User: An exposed phenylalanine sits on a strand of my target, a DUF3883 domain-containing protein from the Telluria group. How does this antibody Fv meet it?

Target: MMDSPEKFATSLISLALVRKGYTTSKEIRYGNGLRADLFAVGKIGDVEENFVVEVRAIPDHRSTPPKPDALRARYKAAFGVTVYLAFFVDKEDLLIVDDQLQKRMRFSDEQIRLEPISLQAAPRLDLTTS

Starting Fv: VH: EVQLQESGPSLVKPSQTLSLTCSVTGDSVSSGSWSWIRKFPGNKLEYMGYISYDGSTAYHPSLKSRISITRDTSKNQYYLQLNSVTTEDTATYYCASRRDRVWGAGTTVTVSS VL: DIVLTQSPATLSVTPGDSVSLSCRASQSVGLKFHWYQQKSHESPRLLIKYMFMLQSGIPSRFSGSGSGTDFTLSINSVETEDFGMYFCQQSRTDIPTFGGGTKLEIK

Predicted starting complex, target first:
């Protein structure tokens, strides 16, 4: 049984990144109460990449924050690395991720759909049309 | 399994140019980023600069007026040139892979009359 | 420029002791923080990258932790092969900087 929707989504993303050749670490503790859900390092291609993924479970797609750039900037200031966002909509079996994160994943699941944040029109966040 | 090996003079006179070569095996110089780092007597480390896969460079601000890092992709080598050296440039010089953080064995250079 | 201050400068221990080496940054470096070991007559070897990621071939008695400006390298049960110099490095700036080092020596 999964402990939480966020931990479930984190595991899906981690697996998809590992399939693409990244090394991942979960639940990175950082001072001032901040935590990273997932950290990834990869040597895919000619350049080492590193980034944090911040994962949030939301009750429906309308709960996605309206200002994702501010959230990314906050965590980037703290961690000093690129930050990607992921939102899991448990009731819709839907994982919404940054475009650049999606490109770095080899995602495959029988029930969970994966879509980029770029398909979200502000203020609408309904992914049923995609 | 990238390996790096420094070569060049062990003694250079003040005001001359220090020139070092790094030979790279197990990886291509054209596809990575490559650094020069030196260790002074007394164990102080200084990151001198790097050359990127596209040939662009970045240098420590204190060295910008007299440092040059170049490469020859056909020989799989990259180079350090440090102009107008003084005795304060006496150090062990390392080349290093920026991506893998693997260092060469180092070469000790003494700047003396 | 970001200054890294390592303490203590020298740490004398008996094999079997557990130790912690400290590195403090003058500005936040986030996760872009690394530890190296350098034994006599050898080049530096990467131990831990990105604060906590233990490199392949490094014994599990080594671990790293920290936040923002304060970082710790821990060695559980020091072995004789562990004596030498330890350097921290930050890579948040385009040109990285190093700490002054901690010498781990036999008591």
């Amino acid at each position: 049984m999964m402990d939480s929707p966020e931990k479930f989504a984190t595991s899906l993303i981690s697996l998809a990144l590992v399939r693409k050749g990244y090394t991942t670490s979960k639940e990175i503790r950082y001072g001032n109460g901040l935590r990273a859900d997932l950290f990834a390092v990869g040597k895919i291609g000619d350049v080492e990449e590193n980034f944090v993924v911040e994962v949030r479970a939301i009750p429906d797609h309308r709960s996605t924050p309206p200002k994702p750039d501010a959230l990314r900037a906050r965590y980037k200031a703290a961690f000093g690395v690129t930050v990607y966002l992921a939102f899991f909509v448990d009731k819709e079996d839907l994982l919404i991720v940054d475009d650049q994160l999606q490109k770095r994943m080899r995602f495959s699941d029988e029930q969970i759909r994966l879509e980029p944040i770029s398909l979200q029109a502000a203020p609408r966040l309904d992914l049923t049309t995609s | 399994e990238v390996q790096l090996q420094e070569s060049g003079p062990s003694l250079v006179k003040p005001s001359q140019t220090l020139s070092l070569t790094c030979s790279v095996t197990g990886d291509s110089v054209s596809s990575g980023s490559w650094s020069w780092i030196r260790k002074f007597p007394g164990n102080k480390l200084e990151y001198m600069g790097y050359i990127s896969y596209d040939g662009s460079t970045a240098y420590h601000p204190s060295l910008k007026s007299r440092i040059s890092i170049t490469r020859d992709t056909s020989k799989n080598q990259y180079y350090l040139q440090l102009n107008s050296v003084t005795t304060e440039d006496t150090a062990t010089y390392y080349c290093a892979s920026r991506r893998d953080r693997v260092w060469g064995a180092g070469t000790t250079v003494t700047v003396s009359s | 420029d970001i200054v890294l201050t390592q303490s203590p400068a020298t740490l004398s221990v008996t094999p079997g002791d557990s130790v912690s080496l400290s590195c403090r940054a003058s500005q936040s470096v986030g996760l872009k923080f690394h530890w190296y070991q350098q034994k006599s007559h050898e080049s530096p070897r990467l131990l831990i990258k990105y604060m906590f990621m233990l490199q392949s071939g490094i014994p599990s008695r080594f671990s790293g932790s920290g936040s923002g400006t304060d970082f710790t390298l821990s060695i559980n049960s020091v072995e004789t092969e562990d004596f030498g110099m330890y350097f921290c490095q930050q890579s948040r700036t385009d040109i990285p900087t190093f700490g002054g080092g901690t010498k781990l020596e036999i008591k």

Reply: All structures and outcomes here are computed, and none is measured. H: and L: mark the heavy and light chains, each numbered sequentially; target residues have no prefix.

That phenylalanine, F39, forms a hydrophobic patch with I28, Y30, V41 and F79, which the light chain covers. The heavy chain meets a charged edge around K43 and E48. This design is the first template, the running best against which a candidate is compared.

User: What does L:L31G, in CDR-L1, do?

Reply: It is predicted to diminish binding. The leucine rests against Y30, F39 and F79, and its backbone hydrogen-bonds to that of F79. With glycine the Fv cannot be placed reliably, probably because the hydrophobic filling is gone.

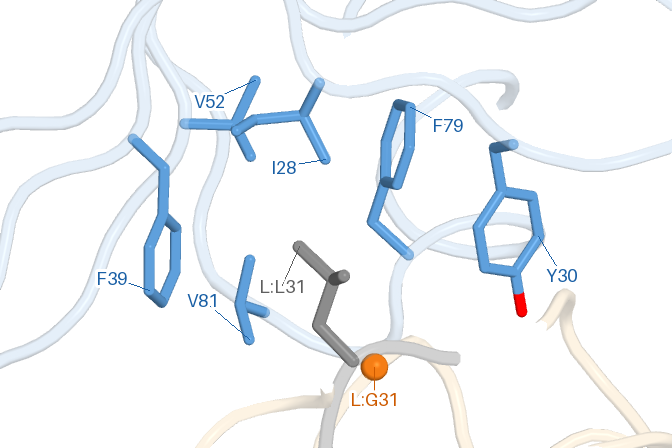
L:L31G overlaid on the template's pose near Y30, F39 and F79, with the old side chain gray, the new residue orange and the target blue. The close-ups each come from a single predicted structure, whose polar contacts are dashed; a bond that most other predictions lack is treated as absent in the text.

User: And L:R92I, in CDR-L3?

Reply: Predicted binding is improved, and this becomes the template. Arginine hydrogen-bonds to the backbone of K76 and A77 and lies against G80, whereas isoleucine only grazes G80. Elsewhere, H:R99 gains contact with D46. These changes do not readily explain the improvement.

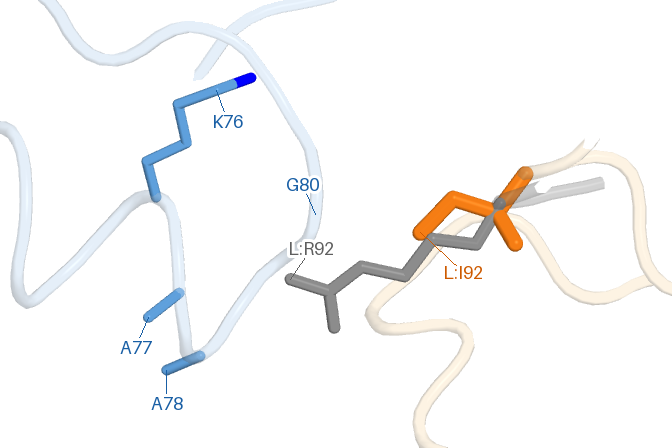
L:R92I beside K76, A77, A78 and G80.

User: What about H:G32R with L:Y50T?

Reply: The pair is expected to reduce affinity sharply. H:G32, in CDR-H1, just brushes D46. L:Y50, in CDR-L2, covers F39, V41 and N50 and hydrogen-bonds to E48 and N50. The candidate's pose is uncertain; losing the ring may matter, but so may the added arginine.

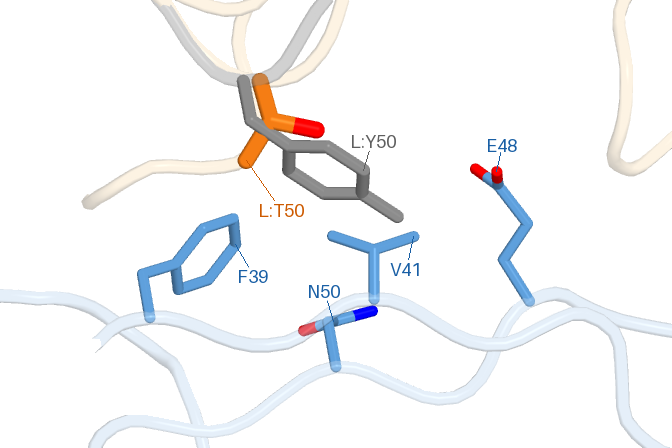
L:Y50T overlaid on the template's pose, with F39, V41, E48 and N50.

User: Suppose we combine H:S52K, H:D100N and L:K32P.

Reply: That is a much poorer predicted binder, with no dependable pose. In the template, H:S52 in CDR-H2 skims D46, H:D100 in CDR-H3 forms a salt bridge with K43, and L:K32 leans on V81. Asparagine lacks the charge for that bridge and proline could distort CDR-L1, but neither effect is isolated.

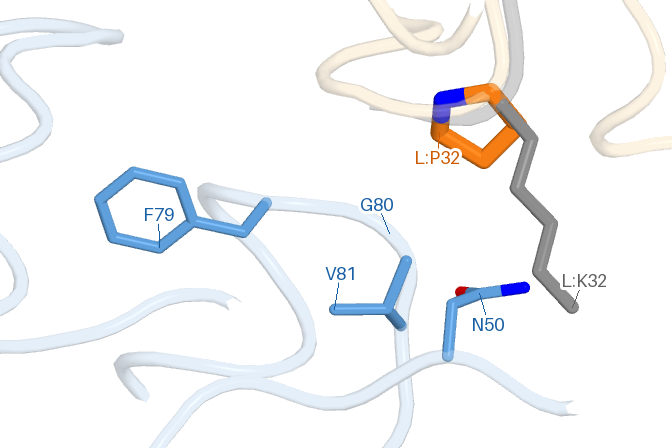
L:K32P near N50, F79, G80 and V81.

User: How does L:L31I fare?

Reply: Predicted binding is greatly reduced, and the Fv's placement becomes unclear. Isoleucine is just as hydrophobic but branches nearer the backbone, so the space among Y30, F39 and F79 seems sensitive to shape.

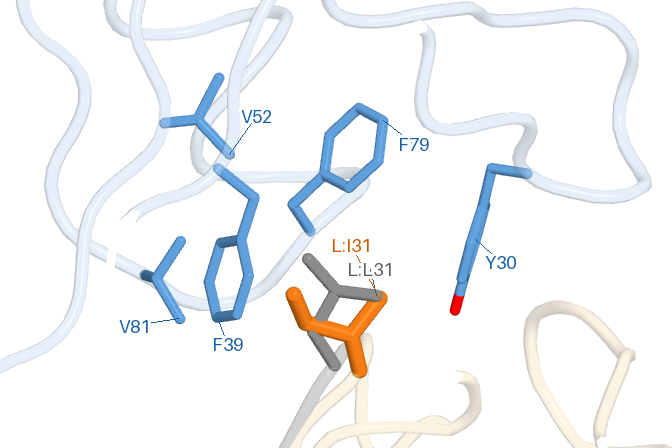
L:L31I among Y30, F39, V52, F79 and V81.

User: And H:S52K and H:D100N together with L:K32R?

Reply: This trio is predicted to diminish binding severely, leaving no trustworthy pose. Arginine keeps the charge beside V81 and avoids proline's constraint. Suspicion therefore falls on the shared heavy-chain edits near D46 and K43, though L:K32 may simply tolerate neither replacement.

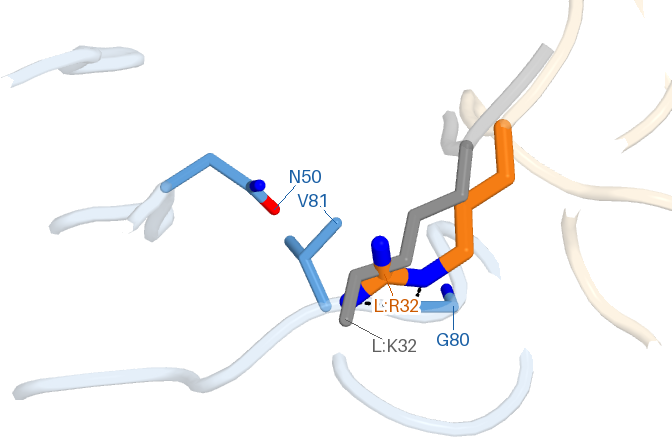
L:K32R near N50, G80 and V81.

User: What happens with L:L31Y?

Reply: It is expected to reduce affinity substantially. No convincing pose emerges, perhaps because a large ring with a polar tip fits poorly where leucine nestles against Y30, F39 and F79.

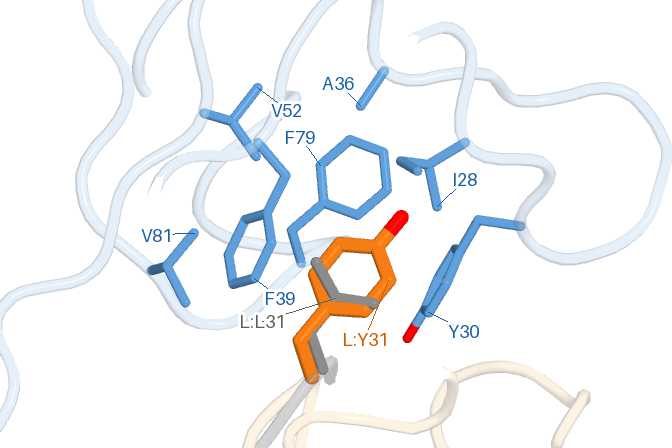
L:L31Y overlaid on the template's pose, with I28, Y30, F39 and F79.

User: What of L:Y50H?

Reply: Histidine makes a far poorer predicted binder, without a settled pose. Its ring is smaller and more polar than tyrosine's, and plausibly a worse cover for F39 and V41.

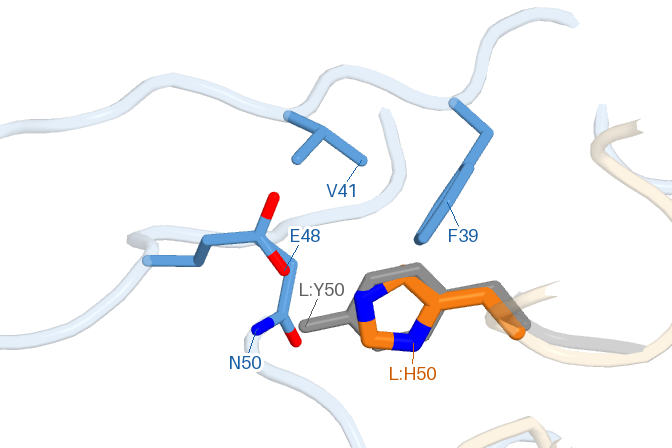
L:Y50H overlaid on the template's pose, with F39, V41, E48 and N50.

User: And L:Y50Q?

Reply: Predicted binding is strongly reduced, and the pose is unresolved. Glutamine could in principle hydrogen-bond to E48 or N50, but offers no aromatic face to F39 and V41. Polar groups alone appear insufficient.

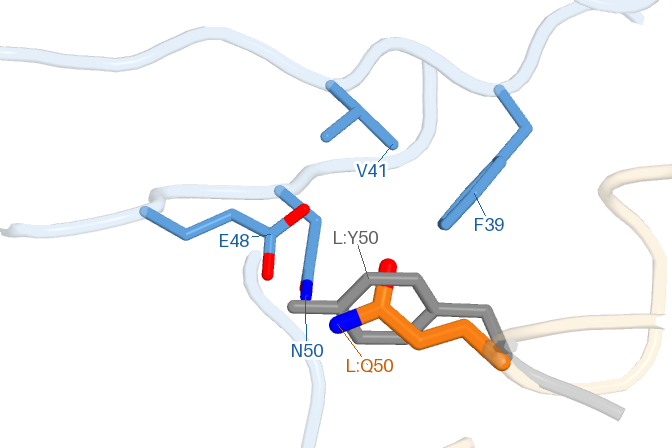
L:Y50Q beside F39, V41, E48 and N50.

User: How about L:L31F?

Reply: It is predicted to diminish binding markedly, with no reliable placement. Phenylalanine lacks tyrosine's hydroxyl, so polarity alone cannot account for these losses. The space among Y30, F39 and F79 likely favors leucine's particular size and shape.

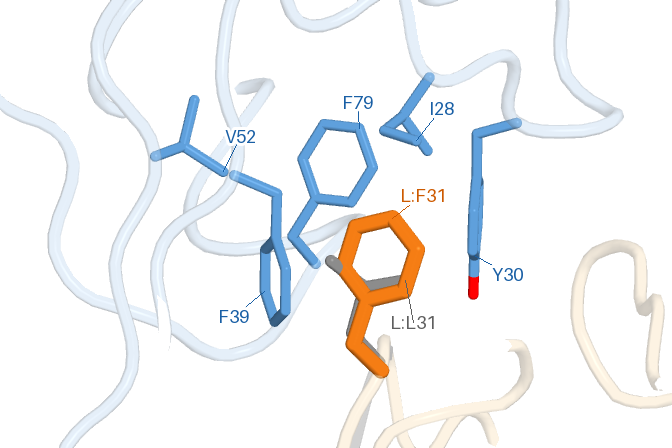
L:L31F among I28, Y30, F39, V52 and F79.

User: What does L:M53P, in CDR-L2, do?

Reply: Expect a large drop in predicted affinity. Methionine lies across F39 and V41, while the proline candidate has no clear pose. Proline has less reach and restricts the backbone, which could also unsettle L:Y50 and L:F52.

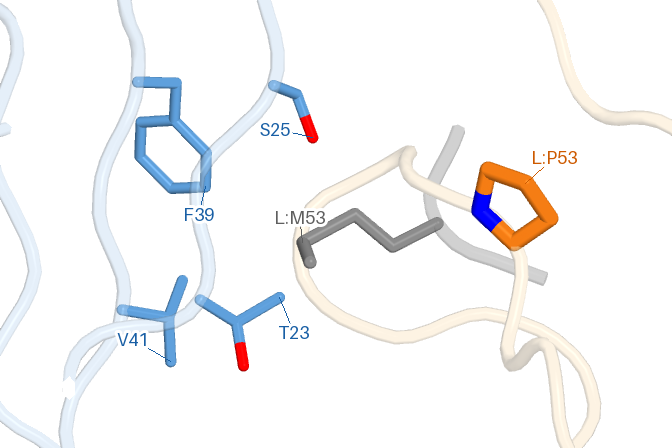
L:M53P overlaid on the template's pose, with T23, S25, F39 and V41.

User: What about H:R99D with L:Y50F?

Reply: Together they are expected to enhance affinity, and both enter the template. Phenylalanine keeps the packing on F39, V41 and N50 without tyrosine's hydrogen bonds, suggesting that the hydrophobic ring is what counts.

In CDR-H3, H:R99 contacts K43, D46, V47 and E48 and hydrogen-bonds to the G45 backbone; aspartate merely brushes E48. The H:D100 bridge to K43 and an H:Y53 contact with D46 also disappear. These losses leave the gain unexplained, and neither edit can be credited alone.

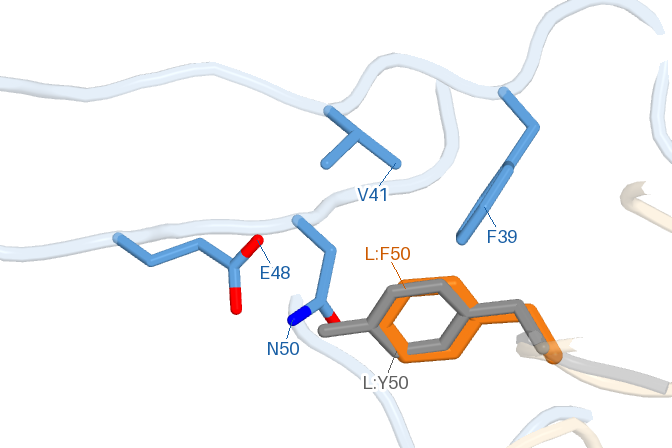
L:Y50F beside F39, V41, E48 and N50.

User: And L:G30N, in CDR-L1?

Reply: Predicted binding is heavily reduced, and the pose becomes doubtful. Glycine lightly touches Y30, A78, F79 and G80. A side chain may crowd that close approach, or the loop may need glycine's backbone freedom.

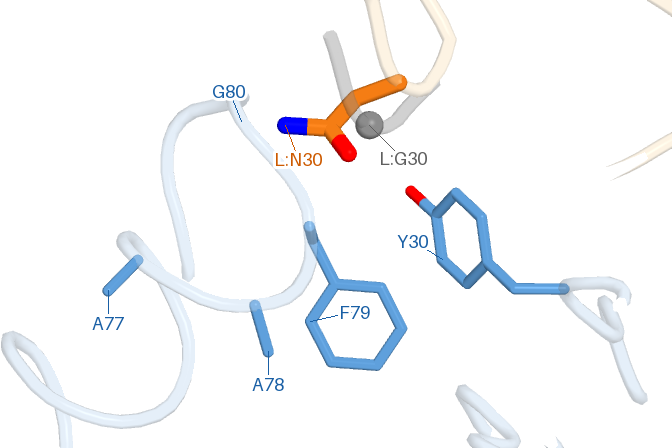
L:G30N near Y30, A77, A78, F79 and G80.

User: How does the framework edit L:K49R fare?

Reply: It is predicted to boost binding and is carried forward. Both residues form a salt bridge with E48, but arginine's broad guanidinium group may engage the carboxylate better. H:Y53 also regains contact with D46.

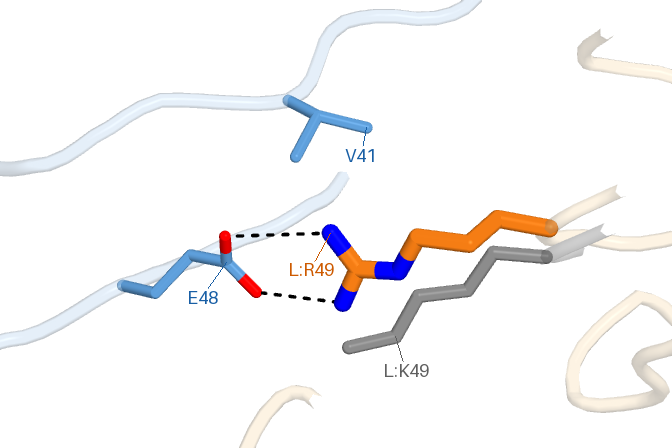
L:K49R beside V41 and E48.

User: Suppose we make H:S31K, H:R101P and L:S91T.

Reply: The result is a better predicted binder, and all three join the template. In CDR-H1, serine hardly reaches D46, whereas lysine packs against it, a plausible match of charges. The other two positions, in CDR-H3 and CDR-L3, have no consistent target contact in either template or candidate. H:D99 now packs against E48. No single edit's contribution is isolated.

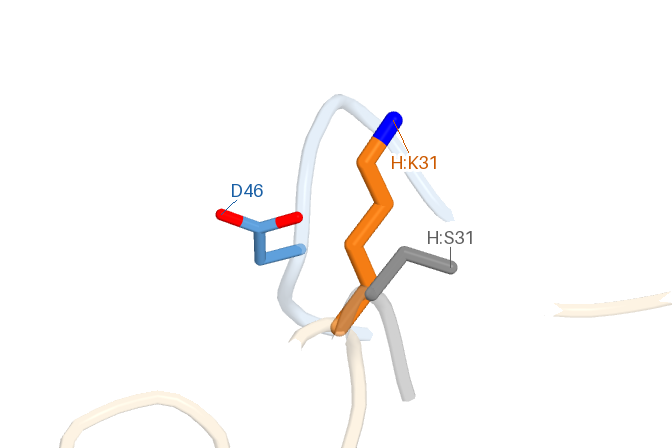
H:S31K beside D46.

User: And H:G32T with L:F52M and L:I92V?

Reply: This set is expected to reduce affinity, so the template stands. Methionine keeps phenylalanine's contacts with I28 and F39 but loses S25. Threonine grazes only D46, where glycine also grazes K43, and valine gives up the light touch on G80. L:L31 gains contact with V81. Thinner packing may be responsible, but the edits cannot be separated.

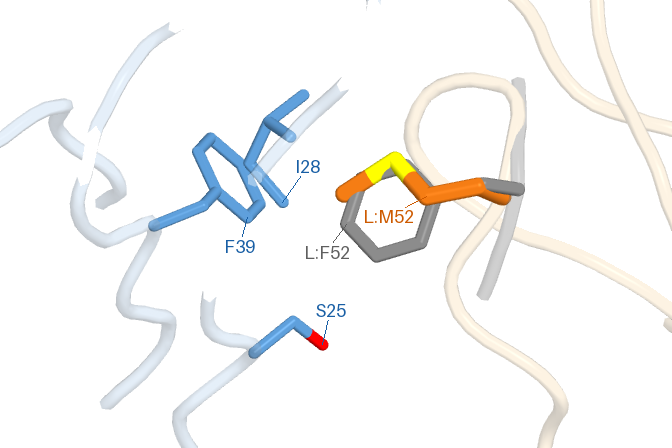
L:F52M beside S25, I28 and F39.

User: Which design comes out best?

Reply: The one carrying H:S31K, H:R99D, H:R101P, L:K49R, L:Y50F, L:S91T and L:R92I. It is a far better predicted binder than the start, with a confidently modelled interface.

Final Fv: VH: EVQLQESGPSLVKPSQTLSLTCSVTGDSVSKGSWSWIRKFPGNKLEYMGYISYDGSTAYHPSLKSRISITRDTSKNQYYLQLNSVTTEDTATYYCASRDDPVWGAGTTVTVSS VL: DIVLTQSPATLSVTPGDSVSLSCRASQSVGLKFHWYQQKSHESPRLLIRFMFMLQSGIPSRFSGSGSGTDFTLSINSVETEDFGMYFCQQTITDIPTFGGGTKLEIK

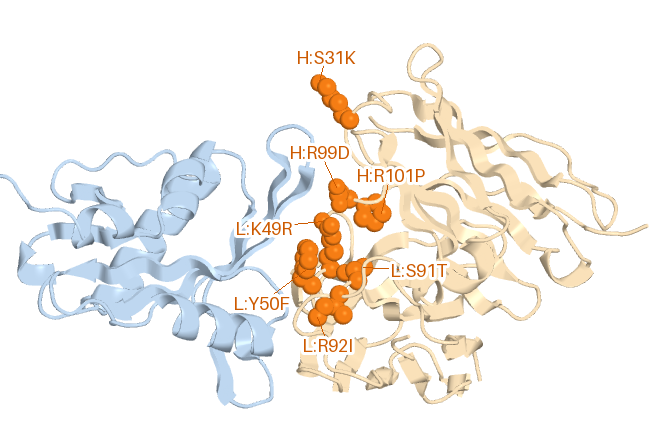
The whole final complex, with the target pale blue, the binder pale orange and side chains that differ from the start as orange spheres.

User: So what does this target want from a binder?

Reply: The predictions favor a closely fitted hydrophobic cover around F39. That means leucine at L:31 against Y30, F39 and F79, a large aromatic ring at L:50 with no need for a hydroxyl, and methionine at L:53 over F39 and V41. Phenylalanine at L:52 spans S25, I28 and F39, though it is only replaced alongside other edits. Glycine suits L:30, and backbone hydrogen bonds from L:L31, L:G66 and L:G68 reach F79, G31 and Y30, respectively.

At the acidic edge, they favor arginine at L:49 for E48 and, less certainly, lysine at H:31 beside H:Y53 on D46. Charge matching is not the whole story, since H:D99 sits near the like-charged E48.

They argue against shrinking, rebranching or enlarging L:L31, against smaller or more polar replacements for the L:50 ring, and against asparagine at L:30 or proline at L:53.